Mutating a nanobody against a Sphingomonas GNAT family N-acetyltransferase

The surface this nanobody covered on its target, a GNAT family N-acetyltransferase from Sphingomonas, had three parts. One was a helix lined with leucines and glutamines, and another was a loop carrying aromatic residues, prolines and an arginine. The third was a mostly polar patch where two strands ran into loops.

Target sequence: MTIIDDRDNHGKMTHQDMKPDRITFRDECPADAAVIRRAHASHWRAPPGFDLPAALLAPLLDQQHRLQERHIAATHPGADRRMIITDGVAVGRICLNRDARPWQIVDFALVVDAQGLGIGRAVLNAVKDEAARAGAAILLEVARDNARAQAFYHRAGFGPAGGDSGTHFRLMWSIG

Starting nanobody: EVQLVESGGGLVQAGGSLRLSCVASGINLELLLLAWYRQPPGNERDWVATILDDLLLYADSVKGRFTVSRDNAKNTLYLQMNSLEPEDTATYYCWDKKYNIWGQGTLVTVSS

Computed backbone of the complex, before any changes:
């Protein structure tokens, strides 16, 4: 399950003034739980008509985060859990399963302050470089109702992989 | 086909109880974010209760009187309504976030 929502900044100043020249990765540790929880919460998409009082949204998002983590641990126990670091600060996480071919992006989320700054694309470029050196394609799933993430992955060179579900498209990238 | 079908509504006197059911087909309810809403006559749809795994949340107006639950074996969401008041009169709907599907609704009328 992939939850990236790298929002398009169409109403803002050009992105040429804010270019992350470099990102790095490090392994996730228990102290990262708060950053990961915030990243998951920032990708929350309320459907039309969903009107939960604001005071109740936080515990709901915390529960959703716990269920996402349980699912990843159960279905991808060997996945690399990498914190995304820019300017020395953890701003998100990518979970990458390399146990088989294709590799799979299992989870990919940024905190709200890191979205729309090109960081998501820089992360994907780094992972694509790793996959190319390993001779691997990359597979991911994106929610059918998440048009922004779909556009983001299409611009990054992902295309249809087939085997879509009722809730998600399957997308693949490979070195041509 | 994914469907949610509510039942169990009816006419009840104030102070009485009803249990609403929402049976799902085409989806498994177990780990879904599910909610009950209600629409009083001539008014907008109001949130009533939410269940996500073991997290239960209630609108202030129903706390202590209503209980949401899920029977995974029957793939059914329930709303137990106790100490009913005339202000609880509404059409009650179940909803799931993943598919954004509403049931057809079941009418509850509470007489004084």
């Amino acid at each position: 399950m992939t939850i990236i929502d790298d929002r398009d900044n169409h109403g803002k100043m050009t992105h040429q003034d804010m270019k992350p020249d470099r990102i790095t990765f490090r392994d996730e540790c228990p102290a990262d739980a708060a950053v990961i929880r915030r990243a998951h919460a920032s990708h929350w998409r309320a459907p039309p008509g969903f009107d939960l009082p604001a005071a109740l949204l936080a515990p709901l998002l915390d529960q959703q985060h716990r269920l996402q983590e349980r699912h990843i641990a159960a279905t991808h126990p060997g996945a690399d859990r990498r914190m995304i670091i820019t300017d020395g600060v953890a701003v998100g996480r990518i979970c990458l399963n390399r146990d088989a071919r294709p590799w799979q992006i299992v989870d990919f989320a940024l905190v709200v302050d890191a979205q729309g700054l090109g960081i998501g694309r820089a992360v994907l470029n780094a992972v694509k470089d790793e996959a190319a050196r390993a001779g691997a394609a990359i597979l991911l799933e994106v929610a059918r109702d998440n048009a922004r993430a779909q556009a983001f992955y299409h611009r990054a060179g992902f295309g249809p992989a087939g085997g879509d579900s009722g809730t998600h498209f399957r997308l693949m990238w490979s070195i041509g | 086909e994914v469907q949610l079908v509510e039942s169990g509504g009816g006419l009840v006197q104030a102070g009485g109880s009803l249990r609403l059911s929402c049976v799902a087909s085409g989806i498994n309810l177990e780990l879904l974010l599910l909610a009950w809403y209600r629409q009083p006559p001539g008014n907008e749809r109001d949130w009533v209760a939410t269940i996500l795994d073991d997290l239960l949340l209630y609108a202030d107006s129903v706390k202590g009187r209503f209980t949401v639950s899920r029977d995974n074996a029957k793939n059914t969401l329930y709303l137990q309504m106790n100490s009913l008041e005339p202000e609880d009169t509404a059409t009650y709907y179940c909803w799931d976030k993943k598919y954004n599907i509403w049931g057809q609704g079941t009418l509850v009328t509470v007489s004084s």

All structures and binding outcomes here were predicted by a model rather than measured. Residues are numbered sequentially along each chain, without an antibody numbering scheme. Mutations are always in the nanobody, and "the parent" means the best design up to that point.

1. L55H and W95K replaced two hydrophobic residues. Leu55 in CDR2 had rested on target Leu60 and Gln63, and Trp95 in CDR3 on target Pro47 and Phe50. The modelled interaction got far weaker, and the nanobody could not be placed reliably. Polar or charged groups probably suited these greasy patches poorly, though neither mutation was tested alone.

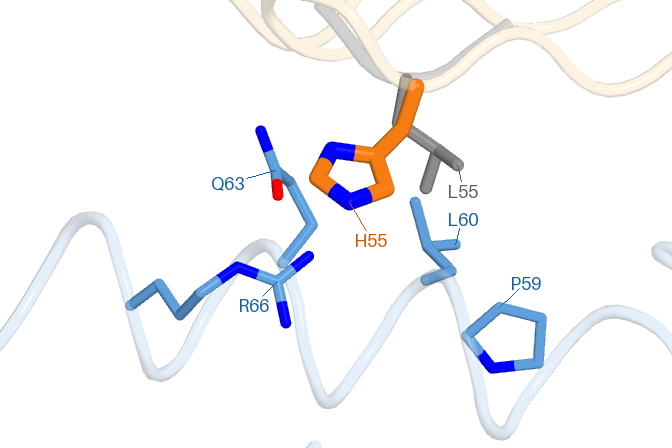
L55H laid onto the parent's pose near target Pro59, Leu60, Gln63 and Arg66, with the old side chain gray, the new one orange and target residues blue. Each close-up shows one of several predicted models, with close polar atoms joined by dashes; some don't hold up in repeat predictions, and the text doesn't count them.

2. L31K changed a CDR1 leucine that grazed target Leu67. D53E lengthened a CDR2 aspartate that touched the same leucine, hydrogen-bonded to target Gln63 and formed a salt bridge with target Arg70. This design was expected to be a much weaker binder. No dependable pose emerged, so repulsion between the new lysine and target Arg70 is only a guess.

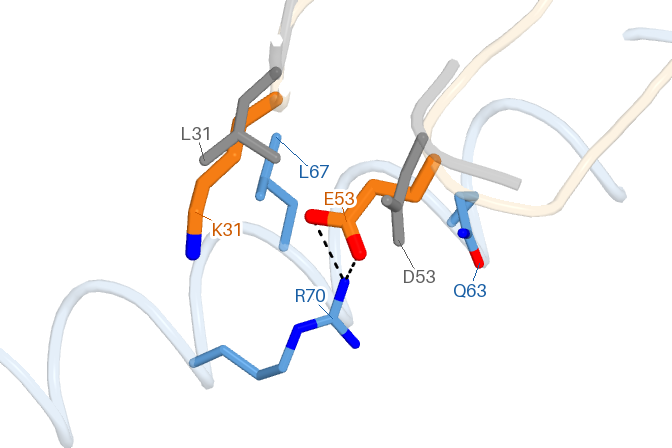
D53E and L31K beside target Gln63, Leu67 and Arg70.

3. L32E, D53Y and N100S changed one residue in each CDR. Leu32 had no stable contact, Asp53 held its polar links to the helix, and Asn100 brushed target Pro47 and Pro48. The modelled interaction got stronger, and this became the parent. Tyr53 kept only the packing on target Leu67, Glu32 made no lasting contact, and Ser100 just reached target Asp145. The salt bridge was evidently dispensable, but the contacts did not explain the gain.

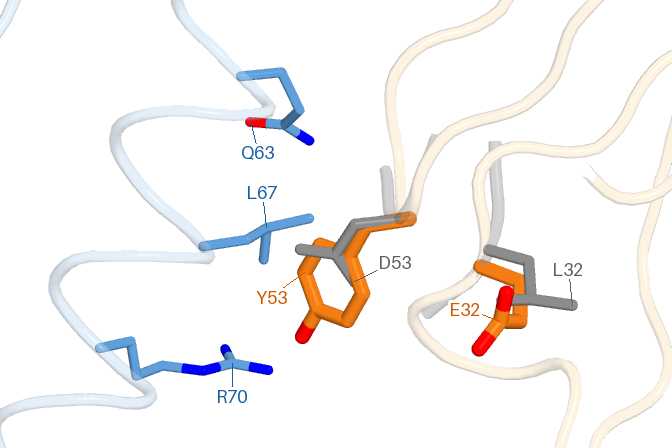
D53Y and L32E with target Gln63, Leu67 and Arg70.

4. L31I and Y58L altered two peripheral residues: Leu31 skimmed target Leu67 and Arg70, and Tyr58 in CDR2 skimmed target Leu56. A far weaker binder was predicted. Both replacements still made only glancing contact, while framework Tyr37 lost its packing on target Gly49 and Phe50. An indirect effect on loop shape is possible, since little changed locally.

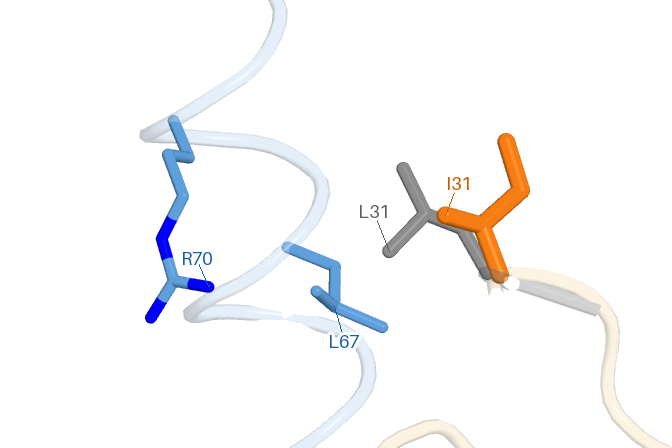
L31I near target Leu67 and Arg70.

5. K97R and K98D replaced adjacent CDR3 lysines, which lay against target Trp44 and Thr167 respectively. The modelled interaction became far stronger, and both were carried forward. Arg97 packed against target Trp44 and Pro47 and hydrogen-bonded to the backbone of target Arg45, despite their like charges. Asp98 hardly touched target Thr167. Arginine's broad hydrogen-bonding group may have helped, as may the reduced positive charge on CDR3.

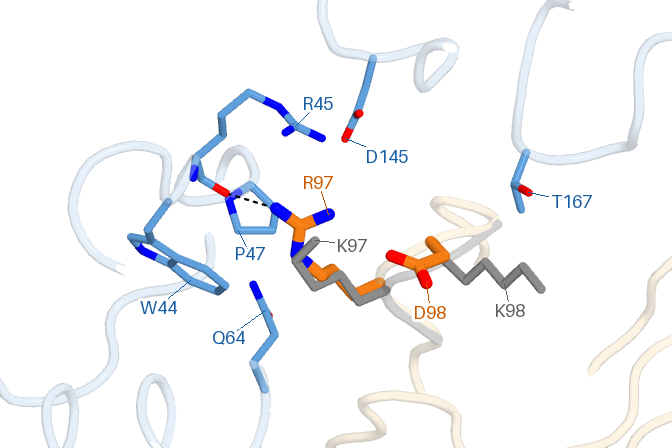
K97R and K98D among target Trp44, Arg45, Pro47, Asp145 and Thr167.

6. L56T changed a CDR2 residue with no consistent contact, and Y99G removed a CDR3 ring that lay on target Gly166 and Thr167. The result was expected to be a stronger binder and became the parent. Gly99 made only light contact, but nanobody Val2 and Ile27 now reached target Gly166 and Thr167, and Tyr37 hydrogen-bonded to the backbone of target Pro48. Removing the ring probably let the nanobody settle closer here, although some packing on target Leu60 and Pro47 was lost.

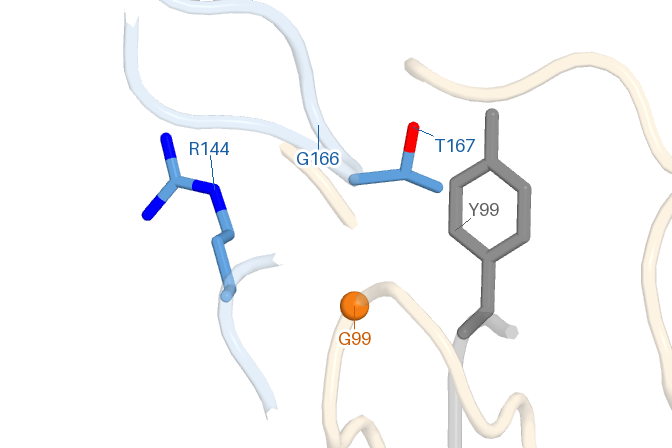
Y99G beside target Arg144, Gly166 and Thr167.

7. L33F, D98E and I101H came together. Leu33 in CDR1 sat on target Trp44, and Ile101 in CDR3 grazed target Gly166. Asp98 by now had a salt bridge to target Arg45, backbone hydrogen bonds with target Arg144 and Asp145, and packing on target Ala143, Thr167 and His168. The modelled interaction weakened. Phe33 added contacts with target Pro47 and Leu60, and His101 stayed peripheral. Glu98 kept the backbone bonds but lost the salt bridge and some packing, suggesting that length mattered as well as charge.

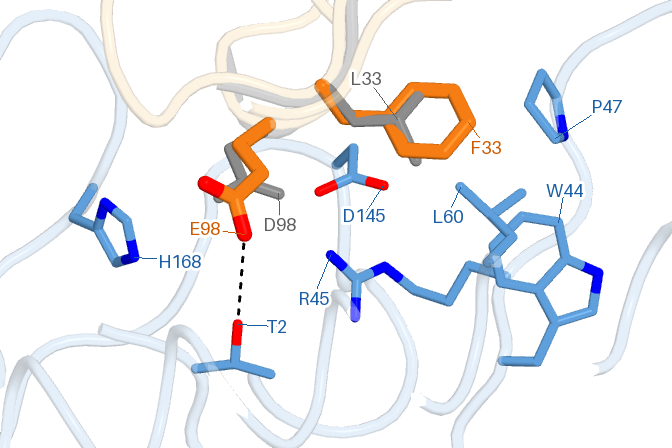
D98E and L33F with target Trp44, Arg45, Pro47, Leu60, Asp145 and His168.

8. L31F, R97M and G99D replaced the lightly engaged Leu31 and Gly99, along with Arg97, which hydrogen-bonded to target Gln64 and the backbone of target Arg45. The prediction was for a much weaker binder. The pose shifted, with Phe31 on target Leu67, Met97 on target Pro47, and nanobody Val2 and Ile27 losing their packing. Methionine cannot reproduce arginine's hydrogen bonds, and Asp99 may also have hindered the close approach that glycine allowed.

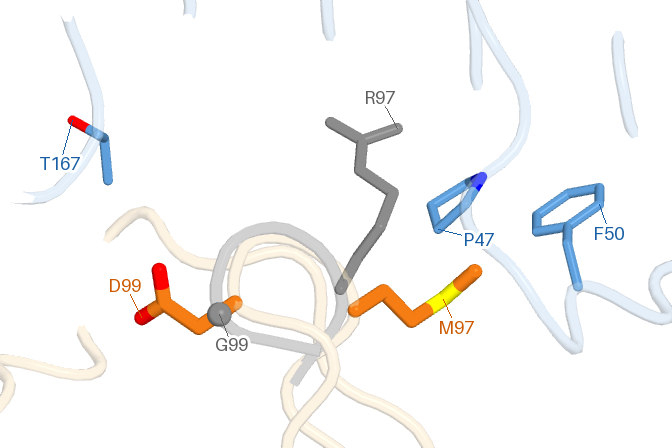
R97M and G99D near target Pro47, Phe50 and Thr167, with the parent laid onto the new pose.

9. E32R, Y53D and D98K reversed two charges and restored the original Asp53. Glu32 had grazed target Thr167, Tyr53 had leaned on target Leu67, and Asp98 had linked target Arg45 to the polar patch. The modelled interaction got far weaker. Asp53 regained its polar bonds to the helix, but Arg32 found no steady partner and Lys98 retained only target Thr167. Placing a positive charge where an acid had paired with target Arg45 was a likely cost.

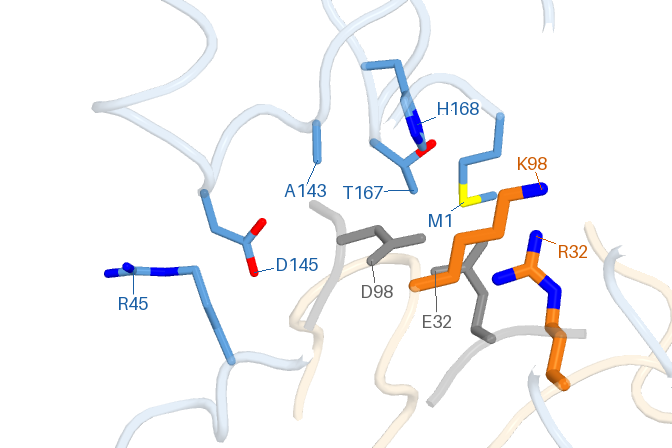
D98K and E32R with target Arg45, Ala143, Asp145, Thr167 and His168.

10. Y53F removed the hydroxyl from the ring on target Leu67, and D98L swapped the acid paired with target Arg45 for a similarly shaped hydrocarbon. This design was expected to bind far more weakly. Phe53 packed as tyrosine had, whereas Leu98 touched only target Thr167. That pointed to the lost polar network at position 98 as the likelier cause.

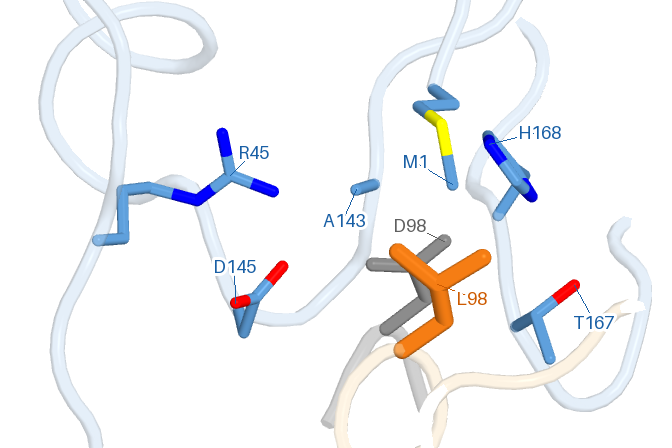
D98L among target Arg45, Ala143, Asp145, Thr167 and His168.

11. I27S shrank a CDR1 residue resting on target Thr167, and G99I enlarged one that skimmed target Arg144, Gly166 and Thr167. A large weakening of the modelled interaction followed. Ser27 only brushed target Gly166, and Ile99 gained no firm contact. Neighbouring Asp98 lost its backbone bond to target Arg144 and its packing on target His168, so the branched side chain may have pushed CDR3 out of position.

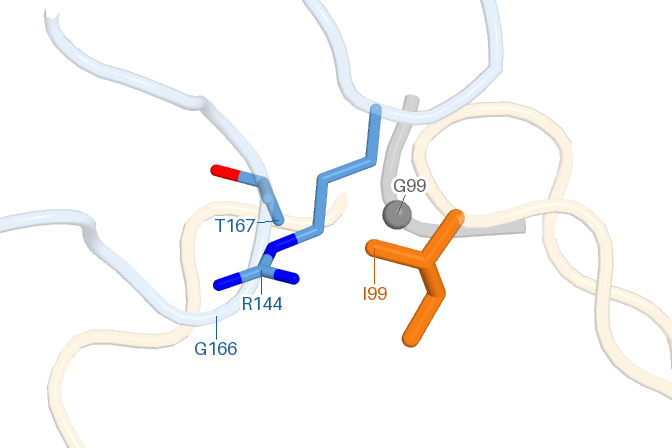
G99I next to target Arg144, Gly166 and Thr167.

12. Y53L, L55V and L57M varied the CDR2 face on the helix. Tyr53 had touched target Leu67, Leu55 target Pro59, Leu60 and Gln63, and nanobody Leu57 target Leu60. Predicted binding was essentially unchanged, and the parent stayed. The replacements kept those contacts, Leu53 and Met57 added more, and nanobody Leu52 lost its backbone bond to target Gln63. This face seemed to tolerate some hydrophobic exchanges, though gains and losses could have cancelled.

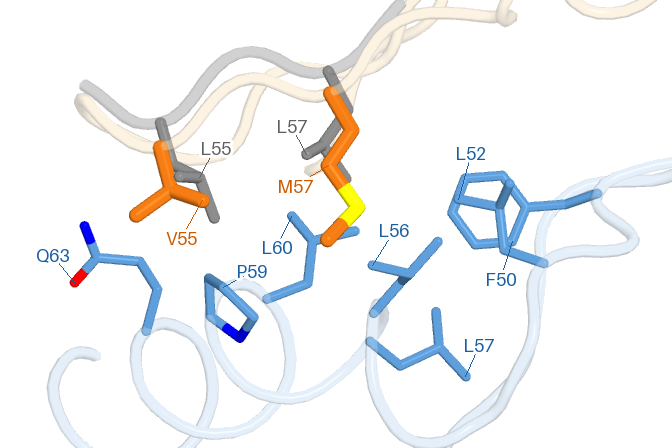
L57M and L55V with target Leu52, Leu57, Pro59, Leu60 and Gln63.

13. I27Y and E32Y put tyrosines into CDR1, where Ile27 packed against target Thr167 and Glu32 just reached it. The design was expected to be a weaker binder. Both rings lay against that threonine, and Tyr32 also hydrogen-bonded to it, so the contacts offered no clear explanation.

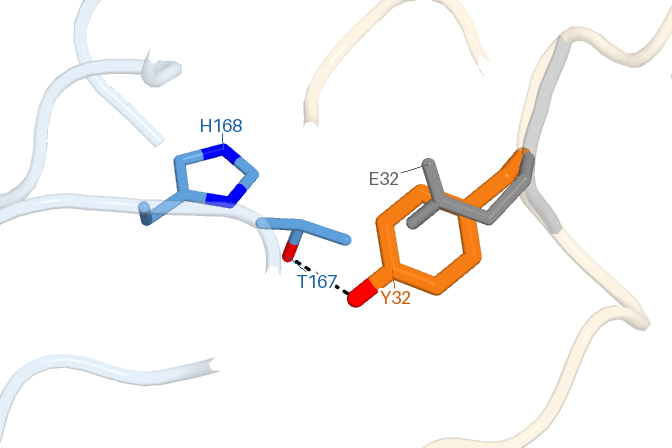
E32Y beside target Thr167 and His168.

14. L52I and Y53R changed the middle of the helix contact. Nanobody Leu52 had nestled among target Leu60, Gln63, Gln64 and Leu67, with a backbone bond to that Gln63, while Tyr53 lay on target Leu67. The modelled interaction became much weaker. Ile52 kept only target Gln64 and Leu67, and Arg53 sat close to target Arg70. Both a poorer fit from isoleucine's branching and charge repulsion were plausible.

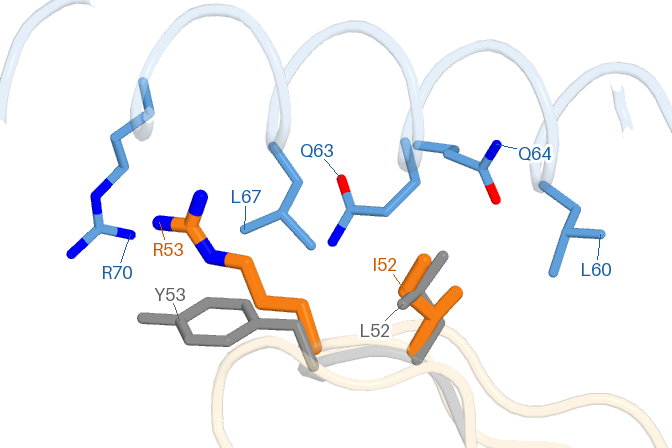
L52I and Y53R against target Leu60, Gln63, Gln64, Leu67 and Arg70.

15. D54A and L55G trimmed CDR2, where Asp54 hydrogen-bonded to target Gln63 and Leu55 covered target Pro59, Leu60 and Gln63. A weaker binder was predicted. Ala54 packed on the helix and made a backbone bond to target Gln64, but Gly55 scarcely touched, and nanobody Leu52 lost target Gln63 and Leu67. The loop apparently rearranged without fully replacing what was removed.

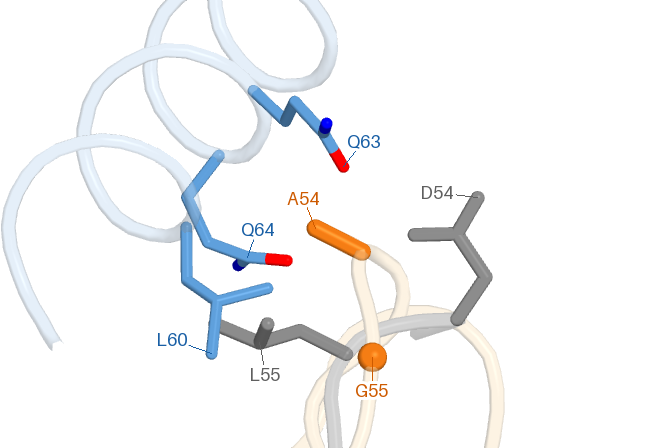
D54A and L55G near target Leu60, Gln63 and Gln64, with the parent laid onto the new pose.

16. I27Y and L57F introduced rings where nanobody Ile27 met target Thr167 and nanobody Leu57 met target Leu60. The modelled interaction got far weaker. Tyr27 kept its contact, and Phe57 spread over target Phe50, Leu52, Leu56 and Leu60, while nanobody Leu52 lost its backbone bond to target Gln63. The extra bulk may have displaced CDR2, but that bond also disappeared in design 12 without a net penalty. I27Y, shared with design 13, could have contributed too.

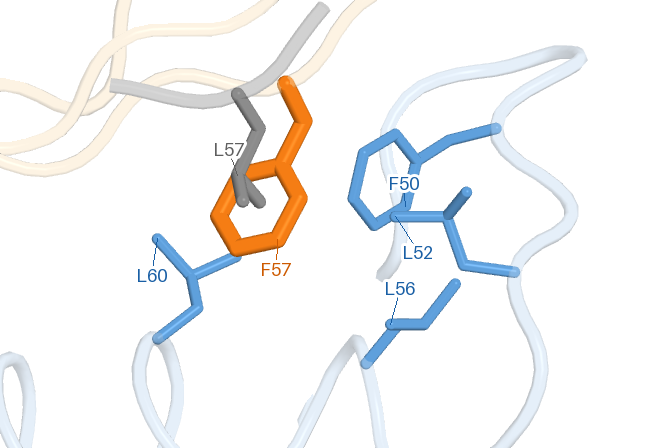
L57F among target Phe50, Leu52, Leu56 and Leu60.

The best overall was design 6, expected to be a far stronger binder than the start. It carried L32E, D53Y, L56T, K97R, K98D, Y99G and N100S.

Final nanobody: EVQLVESGGGLVQAGGSLRLSCVASGINLELELLAWYRQPPGNERDWVATILYDLTLYADSVKGRFTVSRDNAKNTLYLQMNSLEPEDTATYYCWDRDGSIWGQGTLVTVSS

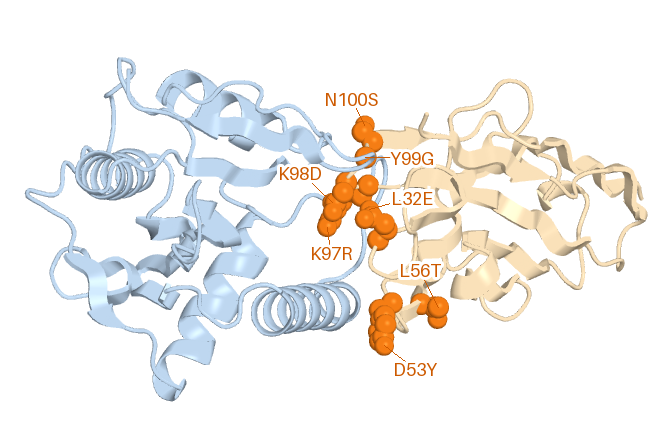
The final complex, with the target pale blue, the nanobody pale orange and side chains that differ from the start as orange spheres.

In CDR3, the predictions favored arginine at 97 to hydrogen-bond with target Gln64 and the Arg45 backbone. They also favored aspartate at 98 to pair with target Arg45, and glycine at 99, probably to let the backbone approach target Arg144 and Asp145. Against the helix, they favored nanobody Leu52, a hydrogen-bonding Asp54, and uncharged packing residues at 53, 55 and 57, with some latitude in shape. Nanobody Leu33, Tyr37, Trp47 and Trp95 covered the target's aromatic and proline loop, while Val2 and Ile27 met target Gly166 and Thr167.

Because mutations always came in groups, the preferences at single positions remain inferences. With that caveat, the predictions argued against replacing Asp98 or Leu31, adding bulk at 99, placing tyrosine at 27, stripping hydrophobic side chains from 55 or 95, and putting positive charge near target Arg70.